Our target is the BTB domain of human Kelch-like protein 4: CDVLLIAGHLRIPAHRLVLSAVSDYFAAMFTNDVLEAKQEEVRMEGVDPNALNSLVQYAYTGVLQLKE

We start from this minibinder: SPRARALRRAIRRAIRNARAALAELRRIAGDDPETLALVRRAERDLRRLVRKFARVDDSPDSLAALKAEVFDKMFSDLLRIANKIEEKKNQ

A model of the two together, with the target as the first chain:
Amino acid sequence: CDVLLIAGHLRIPAHRLVLSAVSDYFAAMFTNDVLEAKQEEVRMEGVDPNALNSLVQYAYTGVLQLKE
Amino acid sequence: SPRARALRRAIRRAIRNARAALAELRRIAGDDPETLALVRRAERDLRRLVRKFARVDDSPDSLAALKAEVFDKMFSDLLRIANKIEEKKNQ
């Protein structure tokens, strides 16, 4: 893993290449040529941690499951 | 073309995965009107994407663009629904 997505207190390790390959949302995020492009941690604003975690798993596996 | 066929398989898989994910979120949404409205929006978007897929030519550029559109649009819709579900649990 080469990036840590942060929503609230939840820390979600992920791979930039995997997320970029399946989503223009993440591709745009990781290919920005600003100094922060080297950040190992990315905070996601306005997103529920459980929802984000489920959607990251969906990006990797194609299956969405939302706990509880 | 092998490339075009591979892209079409990937689009079909993305549509199938999105449809299954949406069905799961619809089940969890229950009778909540705000959440169901977001589900209906996602269902409408998915239908539109399926129609685009039926009309798309075999150009690898066109197919690649549609593949990205299917995933990005449905990812955004699904996240919006999941976020609303979690929001309602917290209140």

Nothing here is measured: both structures and outcomes are computed predictions.

## Candidate 1

We begin with I28V and E86S. Binder Ile28, in helix 1, grazes target Leu66, while Glu86, in helix 3, rests against target Asp48, Asn50 and Leu66. Following these mutations, the binder is predicted to bind far less tightly. No reliable pose emerges, so we cannot separate their effects. The starting design remains the template, our best design so far.

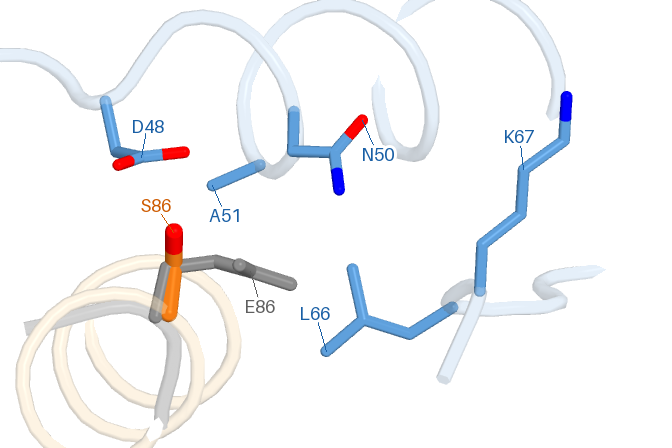
E86S on the template's pose near target Asp48, Asn50 and Leu66, with the old side chain gray, the new one orange and target residues blue. In every panel, a dashed line is a polar contact in that particular model; the text goes by what most predictions agree on, which may be fewer bonds.

## Candidate 2

F71V changes a helix 3 residue touching target Val22, Ser23, Tyr58 and Ala59. The prediction marks it as affinity-enhancing, and it enters the template. Valine keeps only Val22, but binder Phe75 gains target Val22, and binder Glu86 gains target Ala51. Perhaps removing the ring lets the helix settle better.

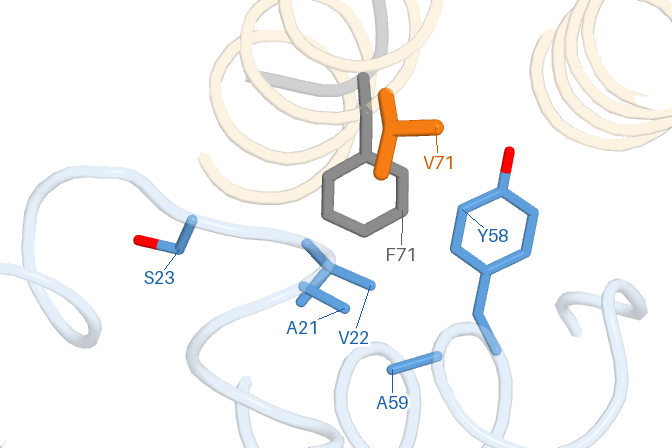
F71V beside target Val22, Tyr58 and Ala59.

## Candidate 3

Next come E24K and A82M. Binder Glu24 lies near target Glu68, and binder Ala82, in helix 3, meets target Ala51 and Leu66. Carrying both, the binder is greatly impaired in predicted binding.

The lysine hydrogen-bonds to target Leu64's backbone and the methionine adds target Leu55, yet binder Leu78 and Ile85 lose target Leu64 and Leu66, respectively. Bulk at 82 may wedge the surfaces apart.

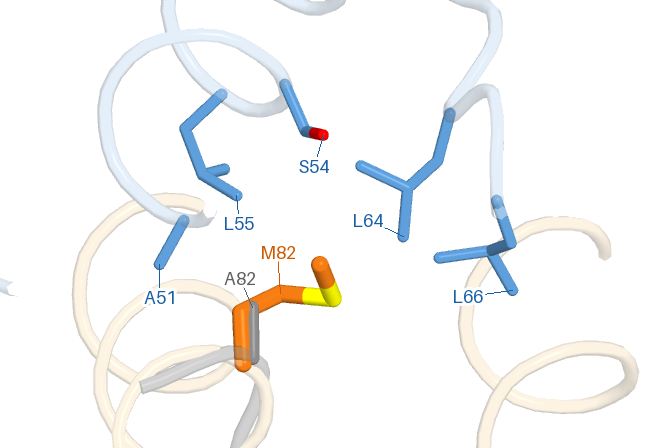
A82M among target Ala51, Leu55 and Leu66.

## Candidate 4

Now we pair V71F with F75L. Both old residues touch target Val22, and binder Phe75 also reaches target Ser23 and Leu55. As long as this pair is included, the binder is expected to fall far below the template. It cannot be placed confidently. Restoring Phe71 undoes our earlier gain, and shrinking Phe75 may cost hydrophobic packing.

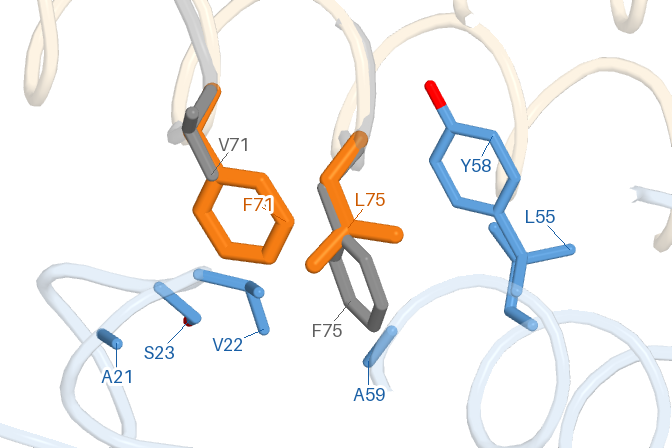
V71F and F75L on the template's pose, near target Val22 and Leu55.

## Candidate 5

Consider L79V and N83D. Binder Leu79 lies against target Ala51 and Leu55, while binder Asn83 hydrogen-bonds to target Asp48's backbone. After these mutations, predicted binding is much weaker, with no dependable pose. Valine may be too short, and aspartate may repel Asp48.

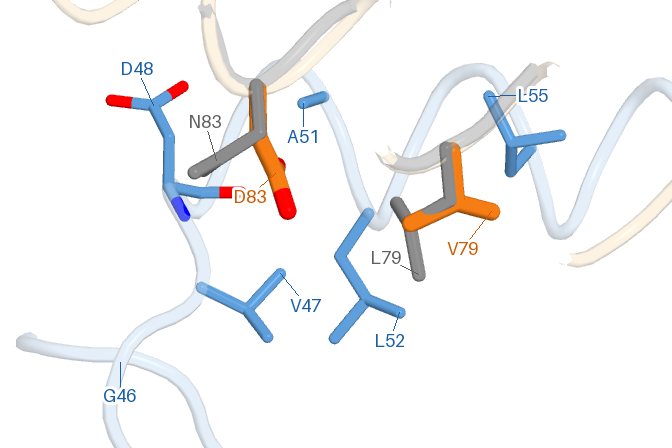
L79V and N83D on the template's pose, near target Asp48, Ala51 and Leu55.

## Candidate 6

N17Q alters a helix 1 contact with target Gly62, and E86R replaces the glutamate beside target Asp48, Asn50, Ala51 and Leu66. The computed verdict is strongly affinity-reducing. An opposite charge near Asp48 sounds attractive, but without a trustworthy pose the loss stays unexplained.

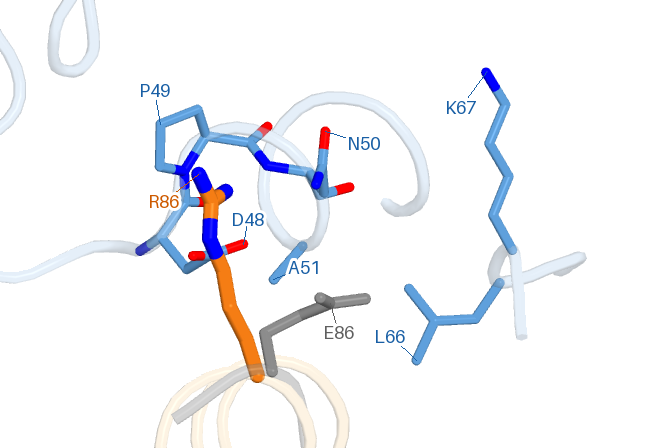
E86R on the template's pose, near target Asp48 and Asn50.

## Candidate 7

With L25F and A82I, we enlarge binder Leu25, which touches target Leu64 and Leu66, and binder Ala82, which touches target Ala51 and Leu66. Carrying these, the binder is severely impaired in modelled binding. Its placement is uncertain, though crowding around Leu66 is plausible.

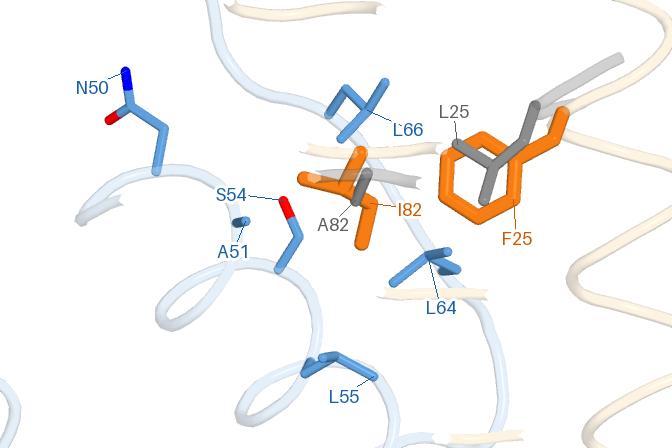
L25F and A82I around target Ala51, Leu64 and Leu66.

## Candidate 8

Now take V71R and D72A. Binder Val71 touches target Val22. Binder Asp72 hydrogen-bonds to target Asp24's backbone, bringing negative charges together. With these mutations included, the binder is predicted to outbind the template, so both carry forward.

The arginine keeps Val22 and hydrogen-bonds to target Ala59's backbone, the alanine just brushes Val22, and binder Leu79 gains target Val47. The new bond, relief of repulsion, or both could account for the gain.

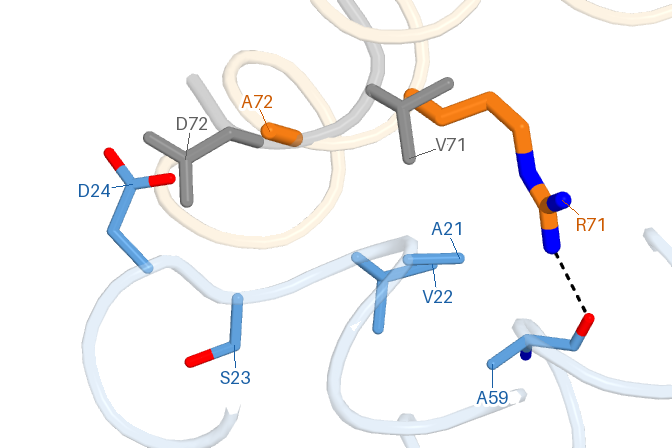
V71R and D72A beside target Val22, Asp24 and Ala59.

## Candidate 9

F75L and L79A trim binder Phe75, against target Val22, Leu55 and Ala59, and binder Leu79, against target Val47, Ala51 and Leu55. Following this change, we expect far looser binding. No convincing pose appears, probably because smaller side chains leave this hydrophobic surface poorly covered.

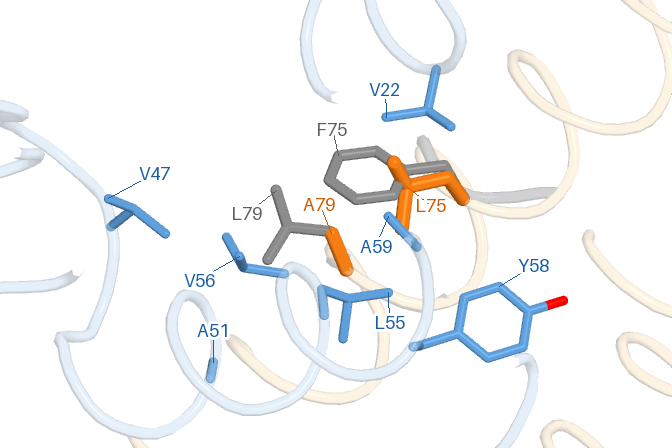
F75L and L79A on the template's pose, near target Val22, Val47 and Leu55.

## Candidate 10

Here we have A21G and F75Y. Binder Ala21 sits against target Tyr58 and Leu64, and binder Phe75 against target Val22, Leu55 and Ala59. The pair is computed to be affinity-reducing.

Glycine scarcely reaches Leu64, while tyrosine touches target Val22, Ser23, Leu55 and Tyr58. Binder Glu86 gains a hydrogen bond to target Asn50, but binder Leu79 loses target Val47. Glycine may loosen helix 1, or the added hydroxyl may be costly to bury.

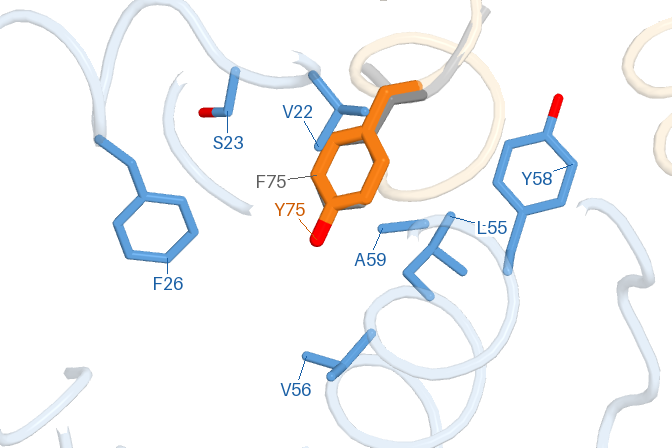
F75Y among target Val22, Leu55 and Tyr58.

## Candidate 11

A82L comes alone, at the alanine facing target Ala51. Carrying it, the binder is greatly impaired in predicted binding and has no reliable pose. This isolates position 82, and suggests there is little room there.

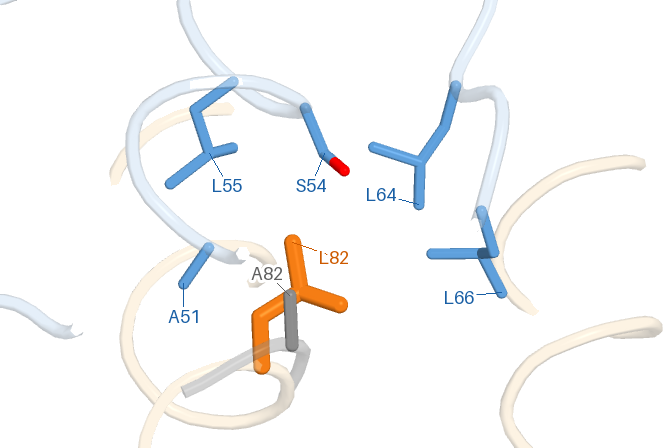
A82L near target Ala51, Leu55 and Leu66.

## Candidate 12

A72L extends the alanine that brushes target Val22. As long as it is present, the binder is expected to underperform the template badly.

Leucine contacts target Val22 and Ser23. However, binder Arg27 loses its salt bridge to target Glu68, and binder Arg71 and Lys89 lose their hydrogen bonds to the target backbone. Accommodating leucine may disturb these polar anchors.

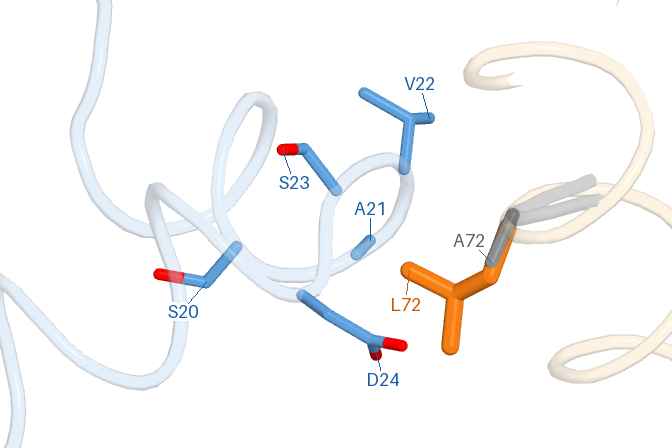
A72L beside target Val22, Ser23 and Asp24.

## Candidate 13

Next are R71K and K89Q. Binder Arg71 and Lys89 hydrogen-bond to the backbones of target Ala59 and Lys67, respectively. Following these mutations, the binder is predicted to bind less tightly.

Both bonds disappear, as does binder Arg27's salt bridge. The new lysine retains target Val22, and the glutamine only skims target Glu68. The lost polar contacts probably matter, though we cannot divide the blame.

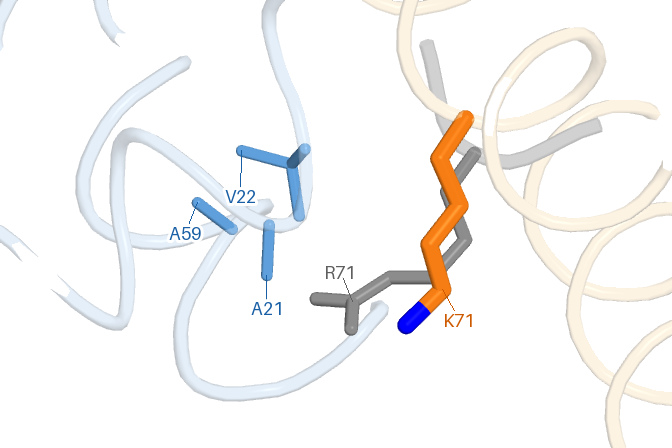
R71K near target Val22 and Ala59.

## Candidate 14

E24F and E86I replace binder Glu24, which grazes target Leu64, and binder Glu86, beside target Asp48, Asn50, Ala51 and Leu66. The prediction reads sharply affinity-reducing. We have no credible pose, but hydrophobic groups may suit these partly polar surroundings poorly.

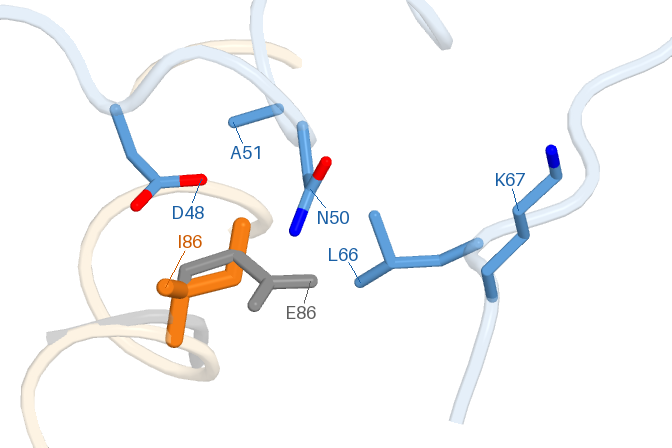
E86I on the template's pose, near target Asp48, Asn50 and Leu66.

## Candidate 15

N83E changes the asparagine bonded to target Asp48's backbone. Carrying it, the binder falls far behind the template in computed binding.

The pose shifts, the bond is gone, and the glutamate hardly reaches target Gly46 and Val47. Binder Leu79 and Glu86 also lose packing. Glutamate lacks asparagine's hydrogen-bond donor and may be repelled by Asp48.

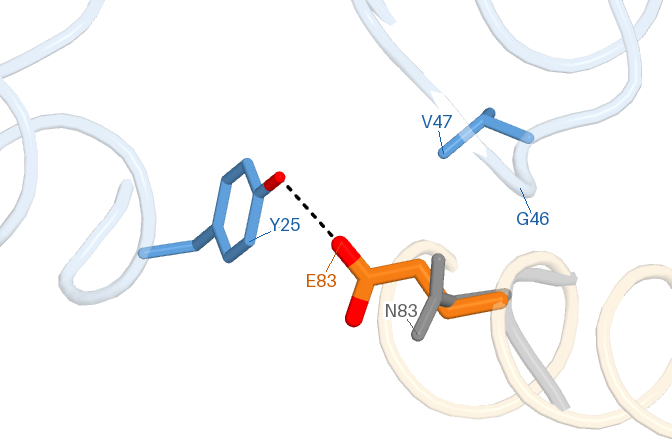
N83E near target Gly46 and Val47, with the old binder laid onto the new pose.

## Candidate 16

Now consider N17H and A82E. Binder Asn17 touches target Gly62, and binder Ala82 touches target Ala51. With both included, the binder is expected to trail the template by a wide margin. The pose is unresolved, but a larger, charged residue at 82 probably fits poorly in that tight hydrophobic spot.

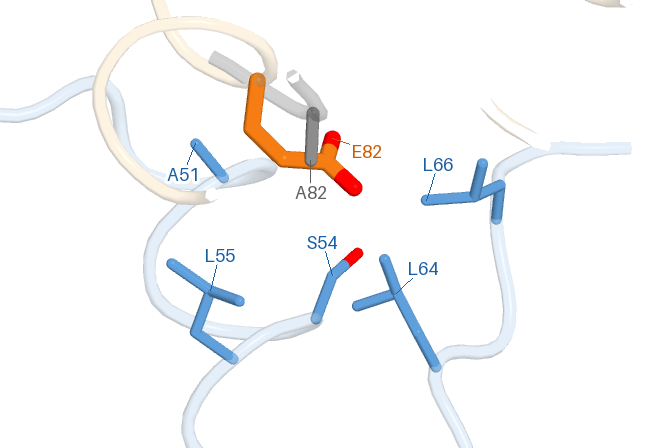
A82E near target Ala51, Leu55 and Leu66.

## Candidate 17

We turn to A72R and K89R. Binder Ala72 brushes target Val22, while binder Lys89 bonds to target Lys67's backbone and touches target Glu68. Following these mutations, the binder is predicted to bind more tightly, and it becomes the template.

Binder Arg72 forms a salt bridge with target Asp24, hydrogen-bonds to the backbones of target Ser20 and Ala21, and lies along Val22 and Ser23. Binder Arg89 keeps lysine's contacts, and binder Asn90 gains a hydrogen bond to target Asp48. Charge pairing at 72 is a likely contributor, although neither mutation is tested alone.

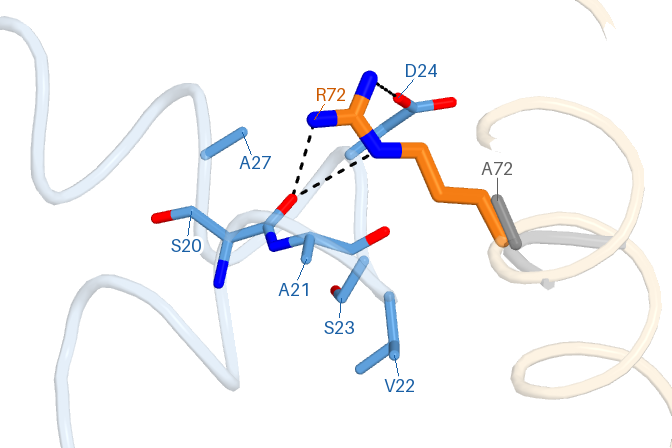
A72R beside target Ser20, Ala21 and Asp24.

## What this target wants

Candidate 17 is our best overall, with F71R, D72R and K89R relative to the start and far better predicted binding: SPRARALRRAIRRAIRNARAALAELRRIAGDDPETLALVRRAERDLRRLVRKFARVDDSPDSLAALKAEVRRKMFSDLLRIANKIEEKRNQ

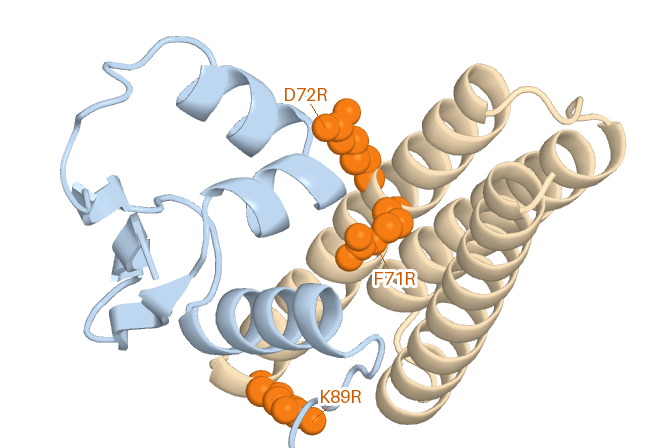
The final complex, with the target pale blue, the binder pale orange and side chains that differ from the start as orange spheres.

The predictions favor a hydrophobic center on helix 3: binder Phe75 and Leu79 over target Val22, Val47, Ala51 and Leu55, with a small alanine at 82. From helix 1, binder Ala21 and Leu25 cover target Tyr58, Leu64 and Leu66.

Around that center, they favor polar side chains that reach the target backbone: arginine at binder positions 71 and 72, asparagine at 83, and arginine or lysine at 89. Binder Arg72 also complements the charge of target Asp24.

They argue against bulk at 82, leucine at 72 and an acid at 83. Shrinking binder Ala21, Phe75 or Leu79, or replacing Glu86 despite its acidic neighbor, also fares poorly, though that evidence comes only from paired mutations.